Designing a minibinder against a DUF413 domain-containing protein

The starting design is an 81-residue minibinder with three helices, set against a DUF413 domain-containing protein from Alkalimarinus. All structures and outcomes here are computed, and none has been tested by experiment.

Target sequence: MSIELFTSPCEFYDAVNFPHGFRRSGEFTMAESDILSQCGYTIKQLINKKIEPESDAHERIIQVTDGTLEPESNVEKAWSKYLSKTVRKAPVKRCNLSDVIGDIDYSSDDFAYDD

Starting design: SNYYLSEKELIRRMNRALNYFDYVVDYVDDEEIIDDLYEQFERLYYRVSRRLRSRKRREKLEAIREMVRQTYREFLERVNQ

Modelled complex:
Amino acid sequence: MSIELFTSPCEFYDAVNFPHGFRRSGEFTMAESDILSQCGYTIKQLINKKIEPESDAHERIIQVTDGTLEPESNVEKAWSKYLSKTVRKAPVKRCNLSDVIGDIDYSSDDFAYDD
Amino acid sequence: SNYYLSEKELIRRMNRALNYFDYVVDYVDDEEIIDDLYEQFERLYYRVSRRLRSRKRREKLEAIREMVRQTYREFLERVNQ
């Protein structure tokens, strides 16, 4: 399945479940991490009904996410694997962006993304 | 590390902020929490915007900001029902 069917305006990142990114988590292969980073934002927008599905691939990923269909494509499998490894967590009650993304005035290795 | 971040890394940090804002909005209906987080994002935006020289990077930053602002508008519509 081609990643281009889920072209995203920005890179997907999940600081709550994977604070050091997908690749550095030890939970995903390089291929799975690339799929998540490139496709995850659009997939999430589809799931949250922020954008309308425009293809059979979009309709399928919605149904894979809700459990109606089994994952078949590499995108569907990577996304399904991501869902299986996320725990529903309430965000911290006090939300501080600096704690999540690091201070922008100087570099921090804890938040460096390897690409 | 005490080095200033590159423009590429600044954009990555702003992209992380966008993803986090989207995440919190999905789980939180408390307007005070979301308003505070949005104000934090806007302060971060102004600090980053002064450090970008590349037109491509400035355009990316504006796209990120607009996505955050759109999510925030949708949140406000949801909670003001």
């Amino acid at each position: 399945m081609s990643i281009e069917l889920f072209t995203s305006p920005c890179e997907f990142y999940d600081a709550v479940n994977f604070p050091h990114g997908f690749r550095r988590s030890g939970e995903f292969t390089m291929a799975e991490s690339d799929i998540l980073s490139q496709c995850g934002y659009t997939i999430k927008q589809l799931i949250n009904k922020k954008i309308e599905p425009e293809s059979d691939a979009h309709e399928r990923i919605i149904q894979v996410t809700d459990g109606t269909l089994e994952p078949e494509s590499n995108v569907e499998k990577a996304w399904s694997k991501y869902l299986s490894k996320t725990v529903r967590k309430a965000p911290v009650k006090r939300c501080n962006l600096s704690d999540v993304i690091g201070d922008i005035d100087y570099s921090s290795d804890d938040f460096a993304y390897d690409d | 590390s005490n080095y200033y971040l590159s423009e590429k890394e600044l954009i990555r940090r702003m992209n992380r902020a966008l993803n986090y804002f989207d995440y919190v909005v999905d789980y939180v209906d408390d307007e005070e929490i979301i308003d505070d987080l949005y104000e934090q994002f806007e302060r971060l935006y102004y600090r980053v915007s002064r450090r970008l020289r590349s037109r491509k990077r400035r355009e990316k930053l504006e796209a990120i900001r607009e996505m955050v602002r759109q999510t925030y508008r949708e949140f406000l519509e949801r909670v003001n029902q």

The binder's helix 1 runs along target residues C10 to V16 and also reaches P91, L97 and I101. Helix 2 lies against the target's stretch from C95 to D105, and helix 3 meets its P9, C10 and Y41. Each trial is compared with the working design, the best so far, and replacements always refer to binder positions.

1. What does D26E+Y46R+A63I, spread over all three helices, do to the starting design? Prediction: it ranks better and becomes the working design. E26 keeps the salt bridge to target K44 but loses the hydrogen bond to N48, and position 46 has no lasting target contact before or after. The larger I63 reaches target P9, which binder M67 stops touching, while binder T71 gains a hydrogen bond to target K50. The added nonpolar packing may help, but no single replacement can be credited.

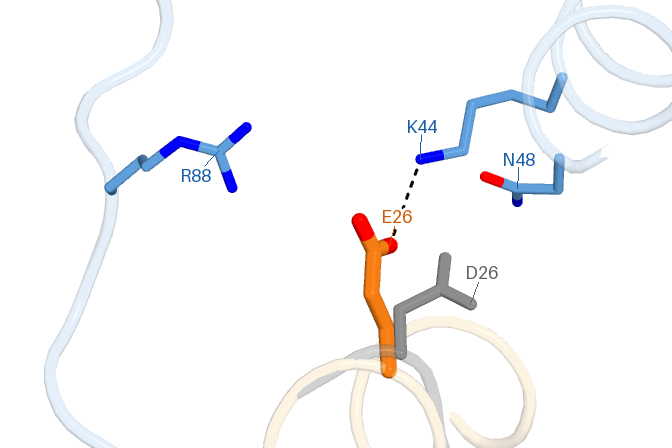
D26E is shown with target K44, N48 and R88, with the old side chain gray, the new one orange and target residues blue. Throughout, dashed lines are the polar contacts of just the one model drawn; only those that persist from model to model count as bonds in the text.

2. How does R16Y, in helix 1, fare? Prediction: it ranks about the same and is not kept. Arginine packs against target Y13 and I101. Tyrosine keeps Y13, trades I101 for A15 and hydrogen-bonds to the backbone of target G21. Binder A17 also loses target I101, so gains and losses may cancel.

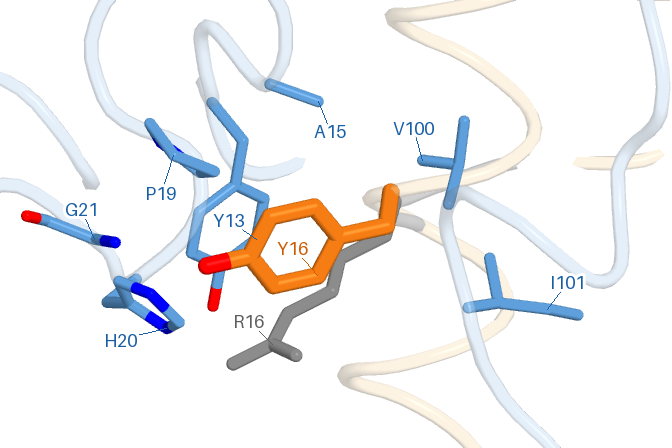
R16Y is shown with target Y13, A15, G21 and I101.

3. What follows from I63A+M67K, both in helix 3? Prediction: the pair underperforms in silico and is dropped. Alanine still touches target P9, while lysine keeps methionine's contact with target Y41 but not with C10. The hydrogen bonds from binder K60 and T71 to target P9 and K50 also disappear. Reduced packing or a poorly placed charge could be responsible.

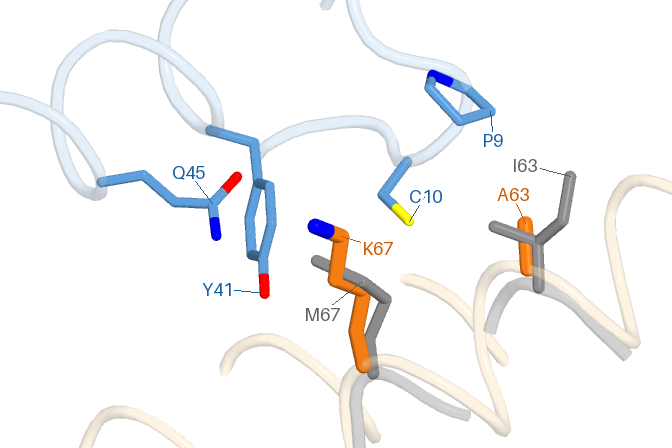
I63A+M67K is shown with target P9, C10, Y41 and Q45.

4. What about M67N alone? Prediction: it is predicted to bind better and joins the working design. Methionine packs against target C10 and Y41, whereas the smaller, polar asparagine only grazes these and Q45. Elsewhere, binder E26 gains a hydrogen bond to target N48, and binder Y27 packs against target R88. The local contacts do not explain the gain, though a large nonpolar side chain seems unnecessary here.

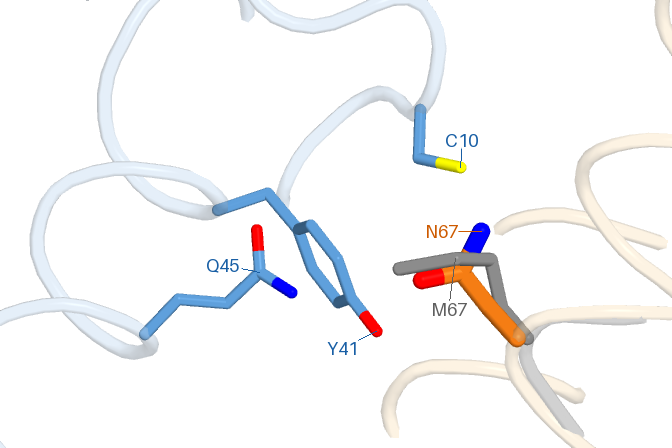
M67N is shown with target C10, Y41 and Q45.

5. How does helix 1 respond to R12L+R13G+N15S? Prediction: predicted affinity decreases sharply, and the set is rejected. Glycine gives up R13's hydrogen bonds to the backbone of target I101 and D103, serine loses N15's bond to the backbone of target E11, and leucine hardly reaches target Y13. The binder shifts, and helix 2 loses contacts with target I104. The lost backbone bonds probably matter, although glycine may also weaken the helix.

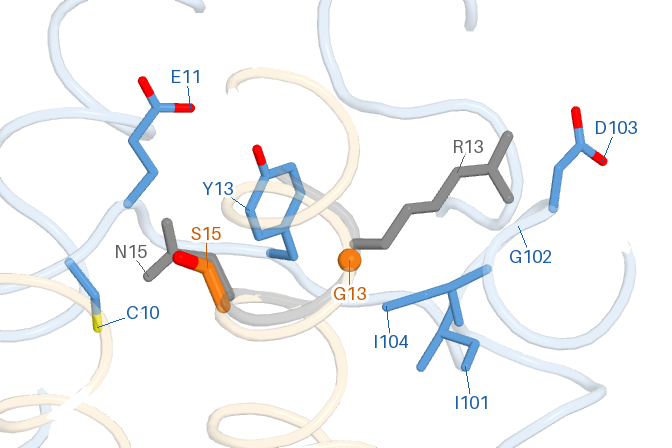
R13G+N15S is shown with target E11, Y13, I101 and D103.

6. What is the effect of R47K, in helix 2? Prediction: the ranking is essentially unchanged, and arginine stays. Lysine preserves the packing on target I104 and the salt bridge to D105, but not the bridge to D103, which therefore appears to contribute little.

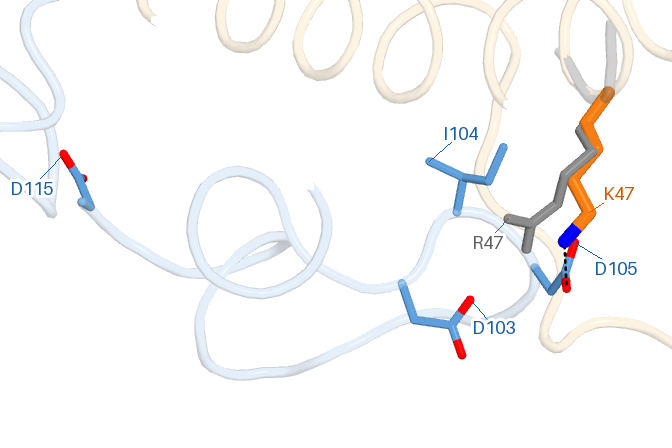
R47K is shown with target D103, I104 and D105.

7. How does L5H+R47W+T71D compare? Prediction: it ranks level with the working design and is set aside. In the binder's opening loop, histidine loses leucine's contacts with target I104, Y106 and S107. Tryptophan gives up arginine's salt bridges but packs against target I104 and Y106, and D71 turns a hydrogen bond with target K50 into a salt bridge. These changes may offset one another, or each may matter little.

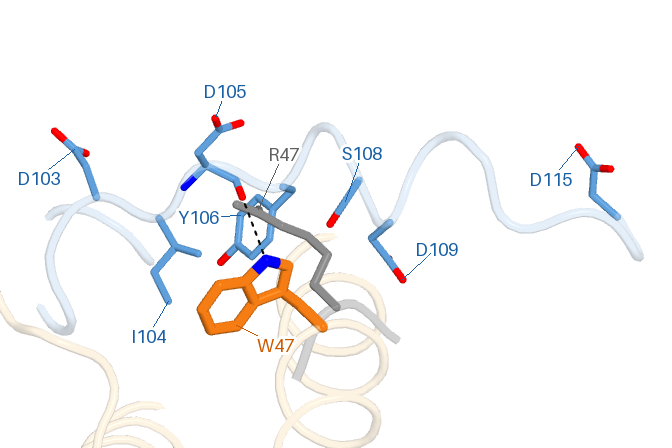
R47W is shown with target D103, I104, D105 and Y106.

8. What happens with V28T+L44I, in the loop after helix 1 and in helix 2? Prediction: the pair outperforms in silico and is carried forward. Leucine packs against target I101 and I104, and isoleucine adds L97, spanning this nonpolar patch. T28 loses valine's contact with target P91, but binder Y20 picks up that proline, and binder Y27 gains contacts with target R88 and K89. Either the branched isoleucine or the changes near the loop could explain the gain.

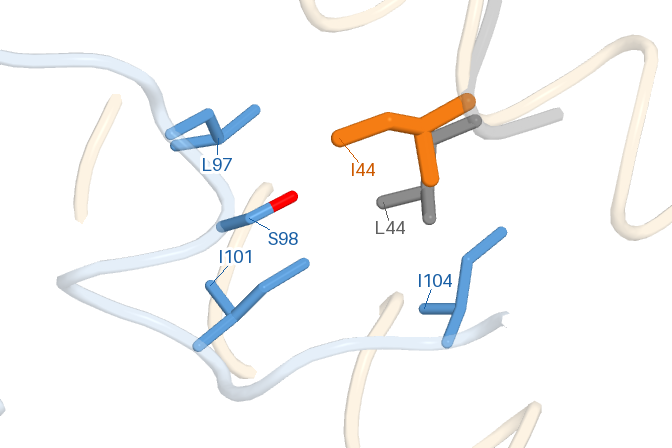
L44I is shown with target L97, I101 and I104.

9. What does E9F+R47Q, in helices 1 and 2, bring? Prediction: the ranking hardly moves, and neither is adopted. Position 9 only brushes the target as either residue. Glutamine keeps the packing on target I104 without arginine's salt bridge to D105, again suggesting that position 47 need not be charged.

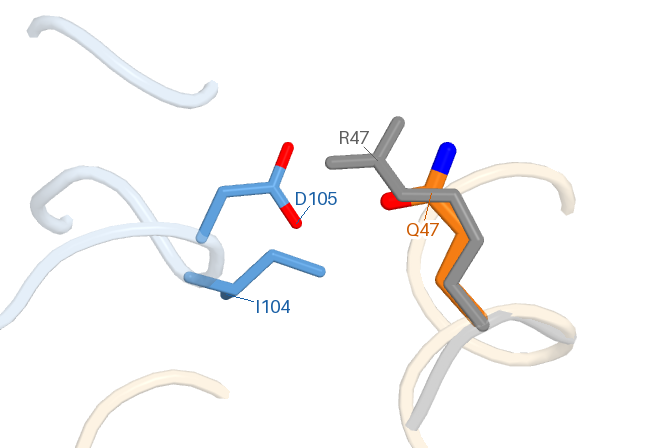
R47Q is shown with target I104 and D105.

10. How does L5Q, in the opening loop, perform? Prediction: it is predicted to bind about as well, and leucine stays. Glutamine exchanges packing on target I104 and S107 for a hydrogen bond to the backbone of D103. Binder N2 and Y3 also let go of target Y106 and S107, so this loop's contacts seem dispensable.

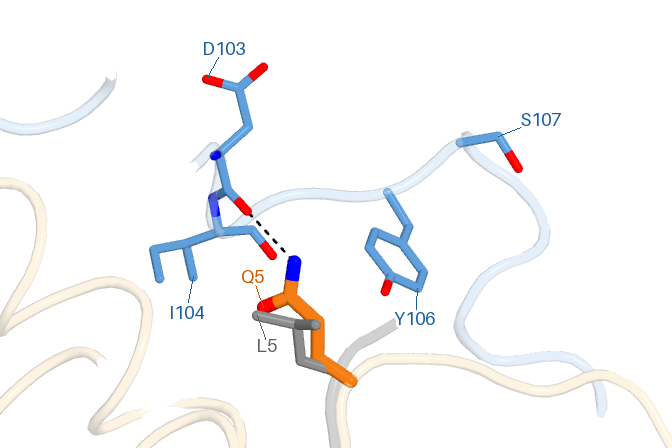
L5Q is shown with target D103, I104, Y106 and S107.

11. What does L18R, in helix 1, do? Prediction: it is predicted to impair binding severely and is discarded. Leucine packs against target C10 and Y41. With arginine, the binder has no reliable modelled position, so its contacts cannot be read. A long, charged side chain probably fits poorly in this largely nonpolar spot.

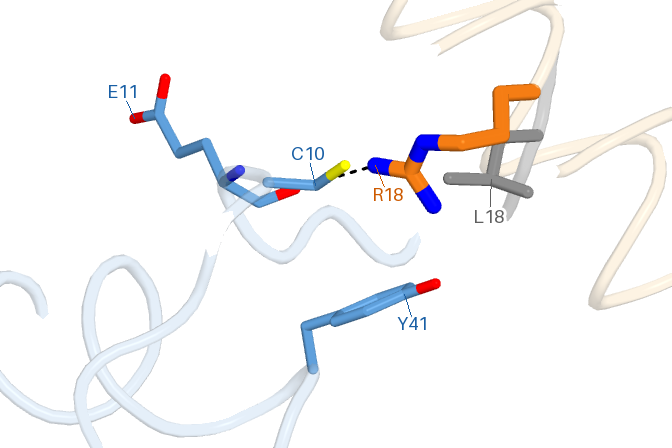
L18R is shown with target C10, E11 and Y41.

12. What comes of R47K+K60R+E74D, across helices 2 and 3? Prediction: it ranks about the same, leaving the working design as it is. Every charge is conserved, and K47 and D74 retain the salt bridges to target D105 and K50. R60 packs against target P9 and hydrogen-bonds to its backbone, where lysine hardly touches it, but this brings no evident net benefit.

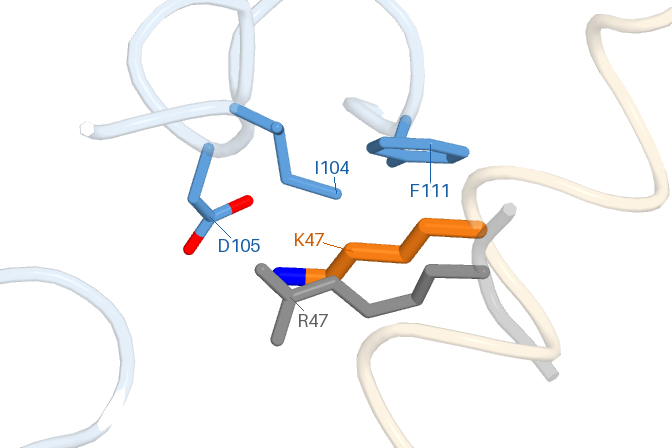
R47K is shown with target I104, D105 and F111.

13. How does R13F+R16F+N19R, all in helix 1, turn out? Prediction: it ranks far worse and is not kept. No dependable pose emerges. In the working design, all these side chains hydrogen-bond to the target backbone: R13 at I101 and D103, R16 at P19 and V100, and N19 at E11 and Y13. Phenylalanine's ring cannot make such bonds, and arginine is much longer than asparagine. Since tyrosine is tolerated at 16, positions 13 and 19 are the likelier causes, though neither is isolated.

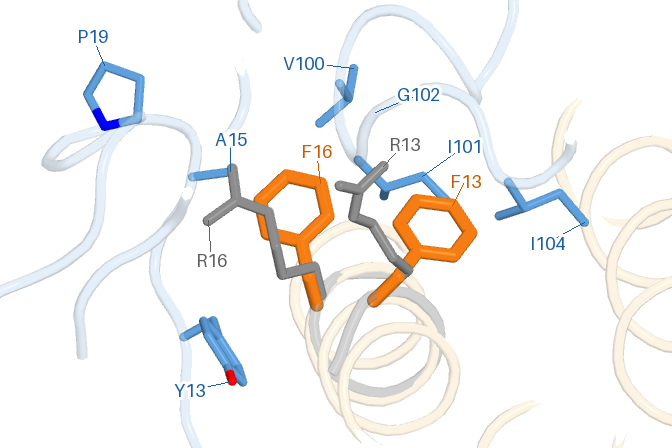
R13F+R16F, laid onto the earlier design's pose, is shown with target Y13, P19, V100 and I101.

14. What is the result of R12A+Y20I+E26Q, also in helix 1? Prediction: it is predicted to bind much worse and is dropped. Alanine loses R12's salt bridge to target D115 and most of its contact with Y13. Isoleucine keeps target V100 but exchanges tyrosine's V16 and P91 for A15 and L97. Neutral Q26 loses glutamate's links to target K44 and N48. Any of these losses could contribute.

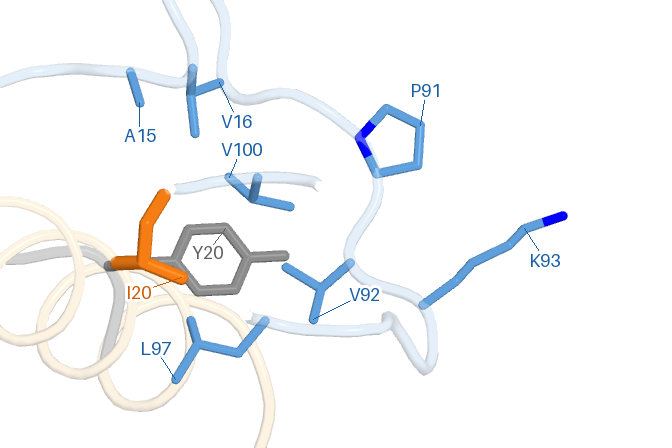
Y20I is shown with target A15, V16, P91, L97 and V100.

15. How does R47K alone fare now that the working design carries V28T+L44I? Prediction: it makes no appreciable difference, and arginine remains. Both side chains pack against target I104 and pair with D105. Binder R16 loses its backbone bonds to target P19 and V100, which suggests that they are not essential.

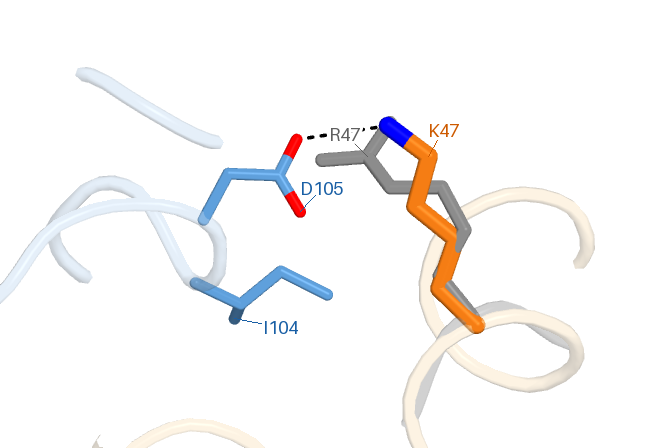
R47K is shown with target I104 and D105.

16. What does Y20R, in helix 1, do alone? Prediction: predicted affinity decreases, so tyrosine stays. Arginine gains a salt bridge to target D99, a hydrogen bond to the backbone of N96 and packing on L97, and it keeps V100. However, it leaves target V16 and P91, as isoleucine does in trial 14. The new polar bonds apparently cannot replace an aromatic ring lying against these nonpolar residues.

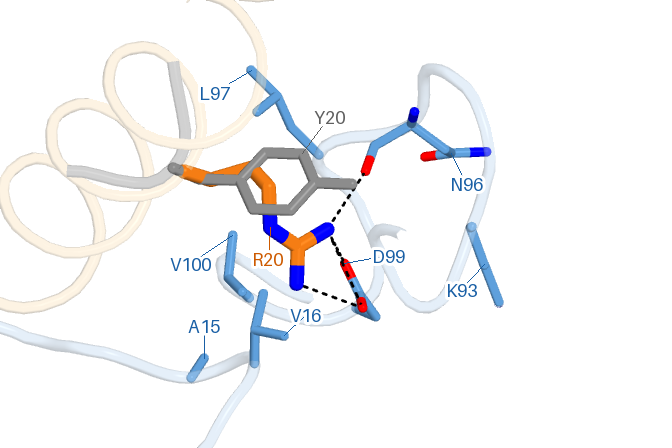
Y20R is shown with target V16, N96, L97, D99 and V100.

17. How does E74D, in helix 3, compare on its own? Prediction: it performs about equally in silico and is not adopted. The shorter acid still forms the salt bridge to target K50, although binder T71 loses its hydrogen bond to that lysine. Either length seems to serve.

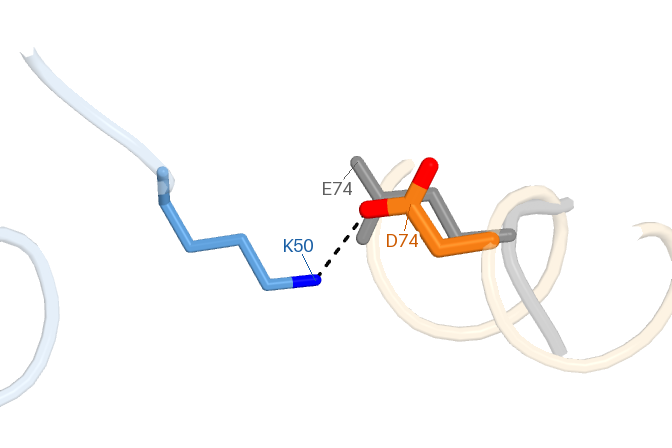
E74D is shown with target K50.

18. What follows from R13K+I63Y, in helices 1 and 3? Prediction: it is predicted to bind worse and is rejected. Lysine keeps its contacts with target I101 and I104 but loses arginine's backbone bond to D103 and packing on G102 and Y113. Y63 adds target C10 to the P9 contact. Arginine's broad guanidinium group may bridge the target backbone better than lysine's amine, but the bulkier tyrosine could also be responsible.

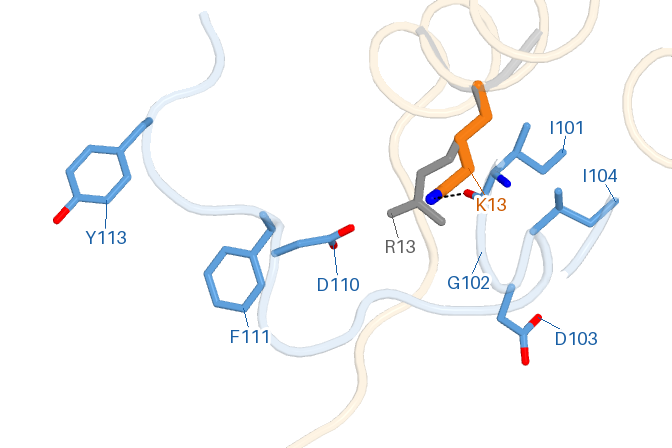
R13K is shown with target I101, G102, D103, I104 and Y113.

The best design comes from trial 8 and carries D26E+V28T+L44I+Y46R+A63I+M67N. It ranks far better than the starting design, and its interface is predicted with confidence.

Final design: SNYYLSEKELIRRMNRALNYFDYVVEYTDDEEIIDDLYEQFERIYRRVSRRLRSRKRREKLEIIRENVRQTYREFLERVNQ

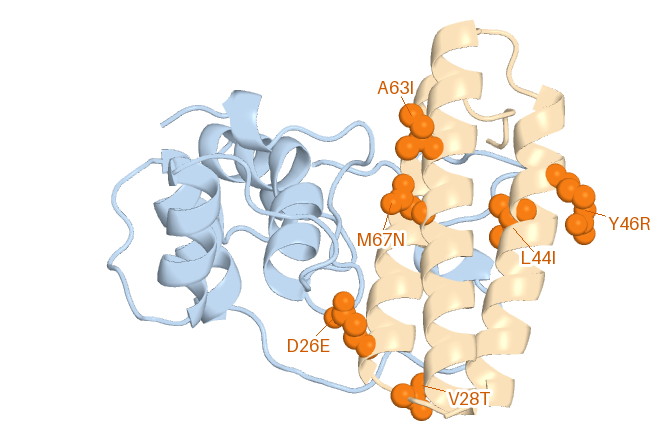
The whole final complex is shown with the target pale blue, the binder pale orange and the side chains that differ from the start as orange spheres.

The predictions favor a binder anchored by helix 1. The clearest preferences, from single replacements, are a nonpolar leucine at 18 against target C10 and Y41, and an aromatic tyrosine at 20 against target V16, P91 and V100. Arginine is to be avoided at both. Combined trials also favor keeping R13, N15 and N19, which hydrogen-bond to the target backbone, along with R12 and E26 opposite target D115 and K44. Every variant lacking R13 ranks worse, though each has other changes.

On the other helices, the predictions favor small, polar asparagine over methionine at 67, beside target Y41. With less certainty, they favor isoleucine at 44 on target L97, I101 and I104, and at 63 on target P9. Positions 5, 16, 47 and 74 tolerate the replacements tried, and every side chain tried at 47 still packs against target I104. Above all, the predictions argue against trading helix 1's nonpolar packing for extra charge.